Side-chain changes in a minibinder against an acyl-CoA thioesterase

The target was an acyl-CoA thioesterase from Bdellovibrionales.

Target sequence: MSRVFETQITIKFRDADPAQIMYFGNLFSFAHDCFEEFIVAAGYAWKEWFRKGDYMIPIRHAESDFLSPFRPGETYDVSVTVAQIRDTSFQMKYVFSKEGRRHGVVTMVHAVLDSATMQKTPVPRELRDRLTPYVEASA

Starting binder sequence: NPLFEADYFEIEILAYSSGKVEVRLTAESGVRADKTTNSLQDALDWLNPYIKGKEFKISIDFLDD

Computed backbone of the complex, before any changes:
Amino acid sequence: MSRVFETQITIKFRDADPAQIMYFGNLFSFAHDCFEEFIVAAGYAWKEWFRKGDYMIPIRHAESDFLSPFRPGETYDVSVTVAQIRDTSFQMKYVFSKEGRRHGVVTMVHAVLDSATMQKTPVPRELRDRLTPYVEASA
Amino acid sequence: NPLFEADYFEIEILAYSSGKVEVRLTAESGVRADKTTNSLQDALDWLNPYIKGKEFKISIDFLDD
Repeated sequence: MSRVFETQITIKFRDADPAQIMYFGNLFSFAHDCFEEFIVAAGYAWKEWFRKGDYMIPIRHAESDFLSPFRPGETYDVSVTVAQIRDTSFQMKYVFSKEGRRHGVVTMVHAVLDSATMQKTPVPRELRDRLTPYVEASA
Repeated sequence: NPLFEADYFEIEILAYSSGKVEVRLTAESGVRADKTTNSLQDALDWLNPYIKGKEFKISIDFLDD
């Protein structure tokens, strides 16, 4: 059984051009905002991790399908799942939709690095345990 | 420019730690344009006239150089 984290985003007018279409680069920022909400909801102690400074989770790869335009003033539903967890990385998936239509699908790959050495290191067990319930079922 | 007439694009971006960015824009027809910029923002600005309001897939790799 796979869990899905549900949230919403609202596109502000400053996020769009004069033709009232969201500037597409902003979608990655919104996905990252959803990531931060997800981690808190999954019970991971971000304060503890960042306070200690033991690990970094930089984005190594980002990918997005833009299927329909995003418009300012509109609110979109976001489904957050974990596409996979690897030894030293994990991949998040974000599906943006409104009224039954997908507007975008974003995936982001986070590498896990030891802060002192800047080398890849295994996904910490605590983080892995918080991500695992949200791993998508295999097709 | 046939790129303005395309309905779908695939976009590949390599963003380097130096600030260099390489962009490849490919239309469904196979027609391509490449661009090298000094920032991701410049790359996105270059792409926008082609892809605004259309469907596309974009990938970004973040690399060290």

Nothing was measured in the laboratory: every structure and every effect on binding came from a computer prediction.

The first candidate combined E55K and F62L in the binder, and predicted binding was reduced. Loop position 55 still lay against target L67 despite its reversed charge. In strand 4, L62 kept the phenylalanine's contacts with target I59 and R60, including the backbone hydrogen bond to R60. These contacts did not explain the loss, and the starting design remained the incumbent, the best design so far.

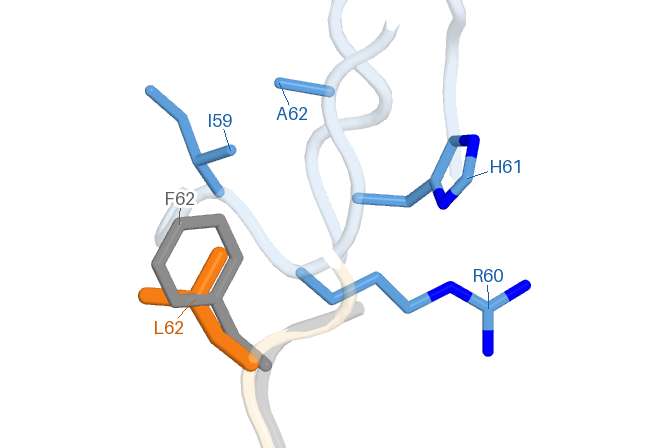
F62L beside target I59, R60, H61 and A62, with the old side chain in gray, the new one in orange and target residues in blue. Dashes in these pictures mark polar contacts in a single prediction; the text follows the consensus of the predictions, so the two can differ.

Pairing E55L with S59N gave a candidate that underperformed in silico. Binder L55 preserved the contact with target L67, while N59 in strand 4 rested against target H61 and E63, which serine had only grazed. Added contact was thus no guarantee of improvement. Both candidates so far had removed binder E55, hinting that the glutamate was useful, but neither isolated it.

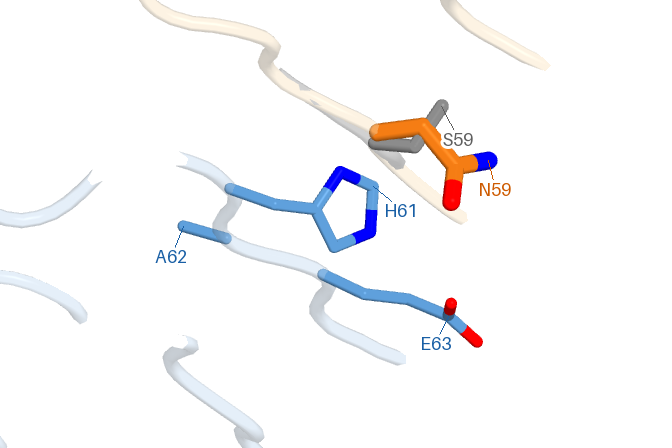
S59N beside target H61, A62 and E63.

With F56L and I60T, both in strand 4, predicted affinity fell. The backbone hydrogen bonds survived, but binder position 56 lost target F24 and position 60 lost target F28. The smaller leucine and the more polar threonine probably covered these aromatic rings less well, although their effects could not be separated.

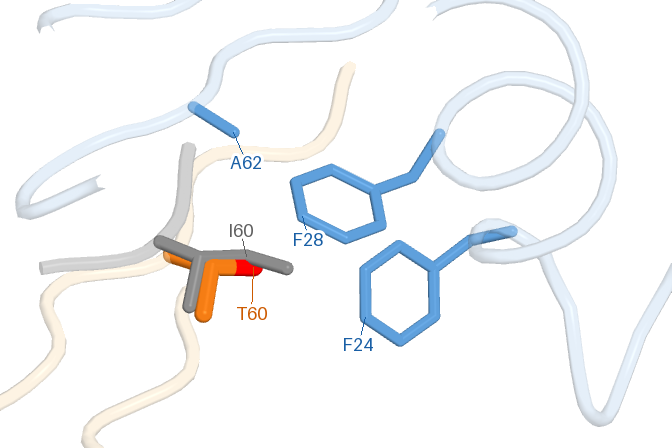
I60T with target F24, F28 and A62.

The single loop change K52S improved predicted binding. Lysine had lain against target D17 and I21 and formed a salt bridge with D17, whereas serine made a hydrogen bond to the same aspartate. A short hydroxyl side chain may have engaged the carboxylate at less cost than holding a long, flexible lysine in place. This candidate became the incumbent.

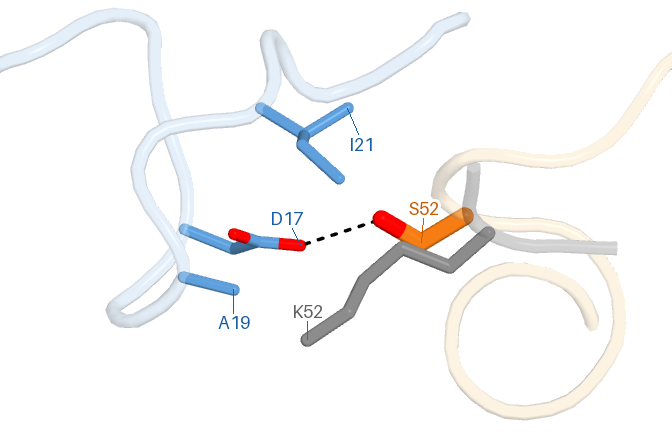
K52S near target D17, A19 and I21.

At the same position, S52F came out behind in the prediction. Phenylalanine gave up the hydrogen bond to target D17 and only brushed target A19. The site appeared to reward a polar partner for the aspartate over hydrophobic bulk, and serine stayed.

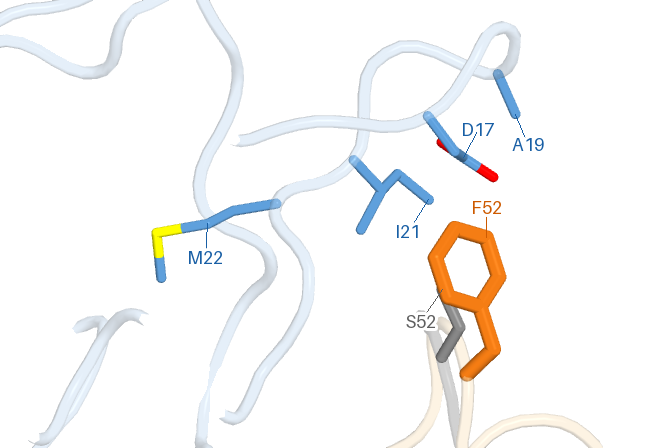
S52F with target D17, A19, I21 and M22.

The loop changes S52A and E55Q together diminished predicted binding. Binder A52, lacking the hydroxyl, had no lasting contact with the target. Binder Q55 stayed against target L67 and added a hydrogen bond to its backbone. Losing the bond to target D17 was a plausible cause, though binder E55 had again been removed as well.

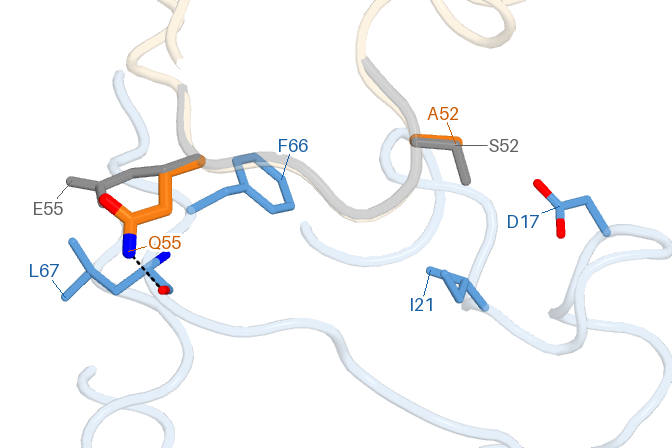
S52A and E55Q with target D17, I21, F66 and L67.

When K57S and I58R were made in strand 4, predicted affinity fell sharply. In the incumbent, K57 made only light contact, but I58 sat against target F24, F28, S64 and F66 and paired its backbone with that of S64. The candidate could not be placed reliably on the target, so its contacts were unknown. Forcing a charged arginine among aromatic rings was the likelier problem, but it was not tested alone.

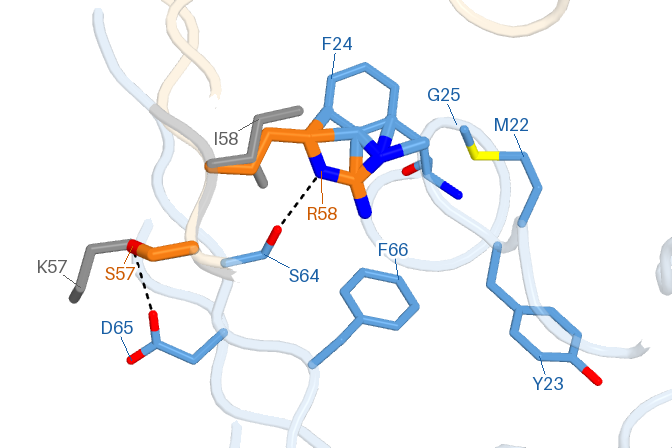
K57S and I58R with target residues including F24, S64, D65 and F66.

A candidate carrying F56Y and I60L came out far behind in the prediction. Binder Y56 held on to target F66 but lost target F24. Binder L60 kept its backbone pairing with target A62, yet lost target F28 and the hydrogen bond to target H61. Even these conservative replacements seemed to disturb the fit, with the share of each unresolved.

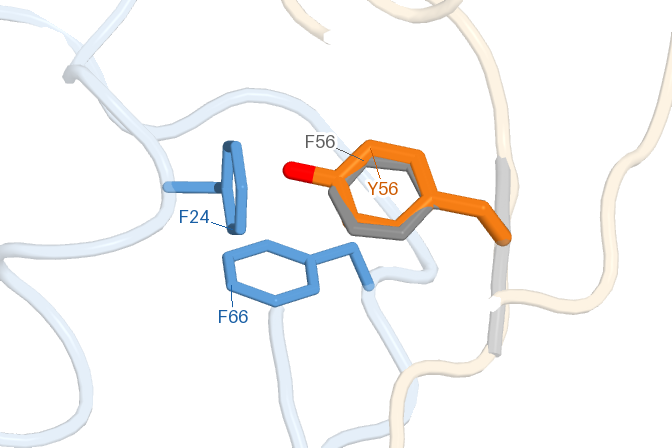
F56Y beside target F24 and F66.

On its own, K54Q greatly reduced predicted binding. Both lysine and glutamine at this loop position merely skimmed target F66, so direct contact offered no explanation. However, the hydrogen bond from binder S52 to target D17 disappeared, suggesting that the lysine helped to position the loop.

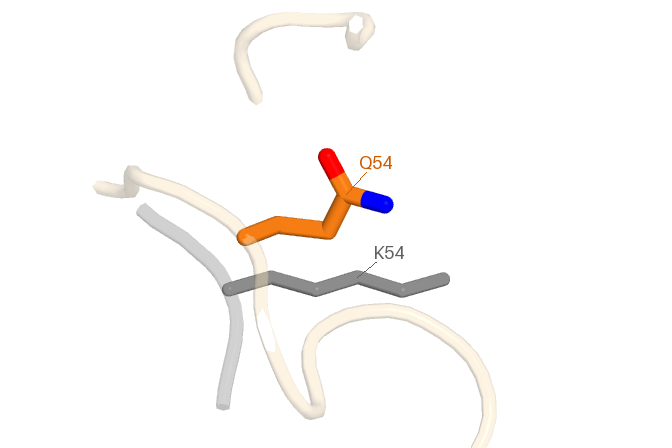
K54Q, with no target residue close enough to be drawn.

The combination of V23A and S59K outperformed the incumbent in silico. Binder position 23, in strand 2, made no persistent contact with the target before or after. Binder K59 settled against target H61 and E63, where its positive charge may have complemented the glutamate as the earlier neutral asparagine could not. An indirect contribution from V23A remained possible, and both changes were carried forward.

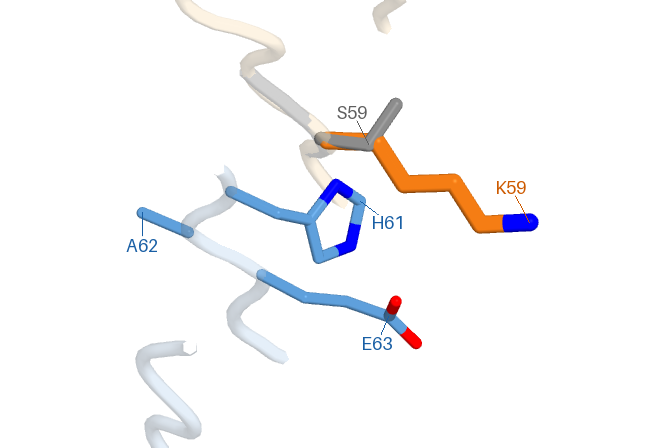
S59K beside target H61, A62 and E63.

Predicted affinity dropped steeply with S52V and I60Q. Valine could not preserve the hydrogen bond to target D17. Glutamine still reached target F28, but it brought a polar amide to the ring, and the bond to target H61 was lost. Binder K57 also lost a salt bridge to target D65, and binder I58 parted from target F66, suggesting a disturbance that spread along the strand.

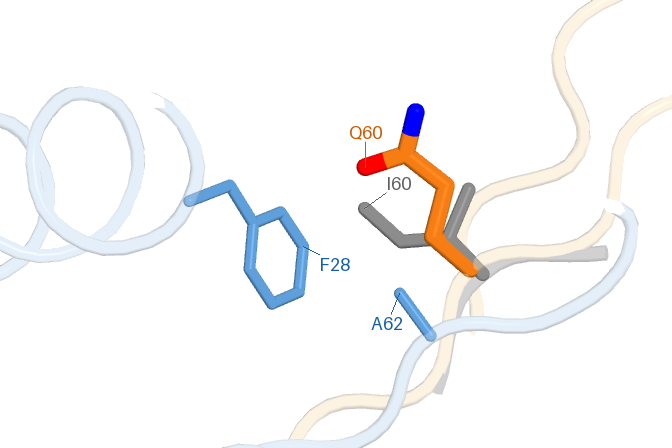
I60Q with target F28 and A62.

Two changes in helix 1, L44F and I51V, boosted predicted binding. Where leucine had touched target F24, binder F44 spanned target F24, G25 and F28. The smaller V51 kept the contact with target F24, while binder K59 slipped off target H61. Broader aromatic packing was a reasonable explanation, although neither change was tried separately. Both entered the incumbent.

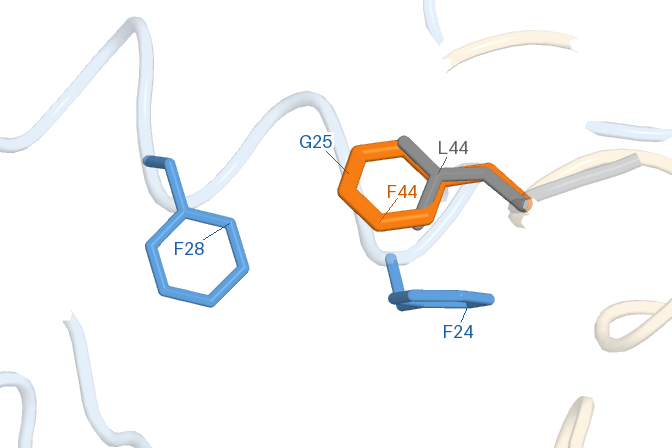
L44F beside target F24, G25 and F28.

The I60F candidate underperformed in silico. The new ring touched target F28 and A62, and the backbone hydrogen bonds persisted. However, binder F44 lost target F28, and binder K57 no longer lay against target E63. The binder's phenylalanines at 44 and 60 may have competed for room around the same target ring.

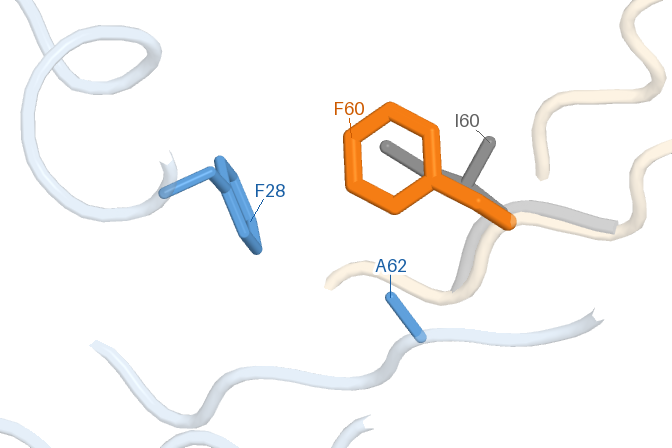
I60F with target F28 and A62.

With E22F in strand 2, predicted binding was essentially unchanged. Neither side chain engaged the target consistently, which probably explained why so large a chemical difference mattered so little. The change was not kept.

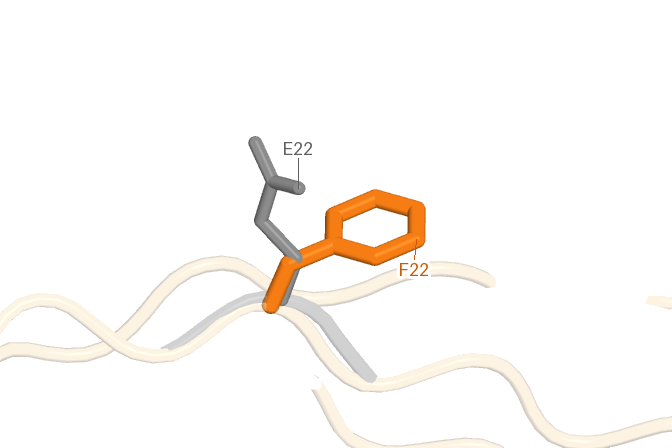
E22F, with no target residue near enough to show.

Tested alone, F56Y strongly diminished predicted binding. Tyrosine retained the contacts with target F24 and F66 and the backbone pairing with F66, while binder F44 lost target F28. That modest difference did not fully account for so large an effect. The added hydroxyl may have been poorly accommodated in nonpolar surroundings, which would also fit the earlier candidate containing this change.

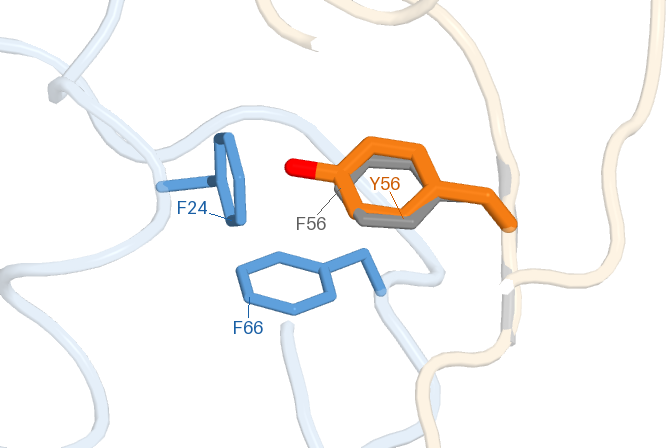
F56Y with target F24 and F66.

The F56T candidate came out behind in the prediction. Threonine kept the backbone hydrogen bond to target F66 but lost the packing against target F24 and F66. Binder K57 also lost its salt bridge to target E63, and binder I58 its packing against target S64. Backbone pairing apparently could not make up for the missing ring.

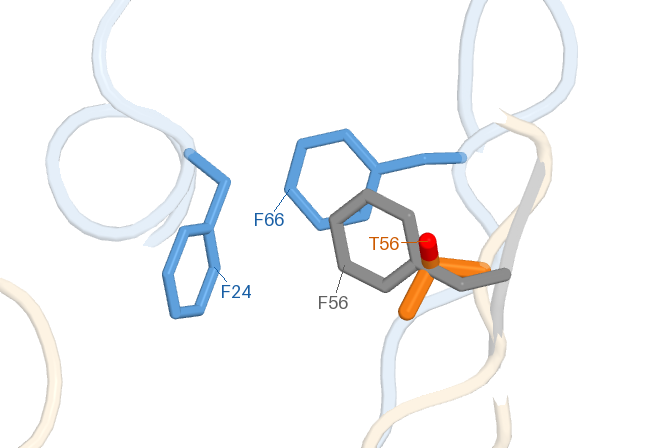
F56T beside target F24 and F66.

The best design overall was the incumbent established by L44F and I51V, which also carried V23A, K52S and S59K. Its predicted binding was greatly improved over the start, and its interface was modelled with confidence.

Final binder sequence: NPLFEADYFEIEILAYSSGKVEARLTAESGVRADKTTNSLQDAFDWLNPYVSGKEFKIKIDFLDD

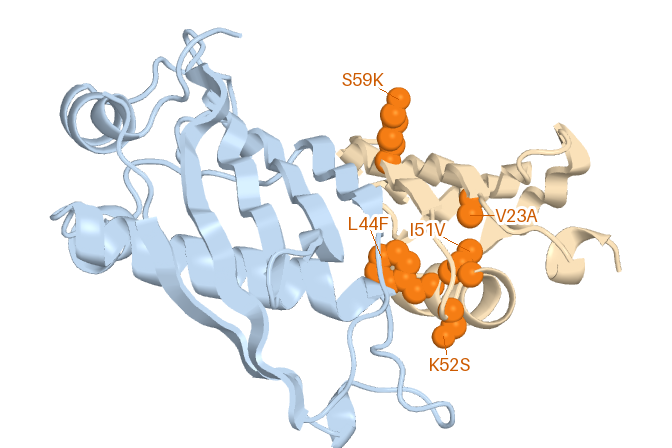
The whole final complex, with the target in pale blue, the binder in pale orange and side chains that differ from the start as orange spheres.

Taken together, the predictions favored a binder whose strand 4 paired with the target backbone, joining binder positions 56, 58, 60 and 62 to target F66, S64, A62 and R60, respectively. Along that strand, they favored nonpolar F56, I58 and I60 over the target's aromatic patch of F24, F28 and F66, with binder F62 beside target I59 and R60. The binder's helix 1 completed the cover through F44, L47 and V51.

Around this core, the predictions favored a small hydrogen-bonding serine at binder position 52 for target D17, and retention of binder K54 in the loop. The best design also set its lysines 57 and 59 by the acidic stretch of target E63 and D65. The changes to avoid were nonpolar replacements of binder S52, polar or charged groups within the aromatic patch, and side chains at binder positions 56 and 60 that were either too small to reach the target's rings or bulky enough to crowd their neighbors.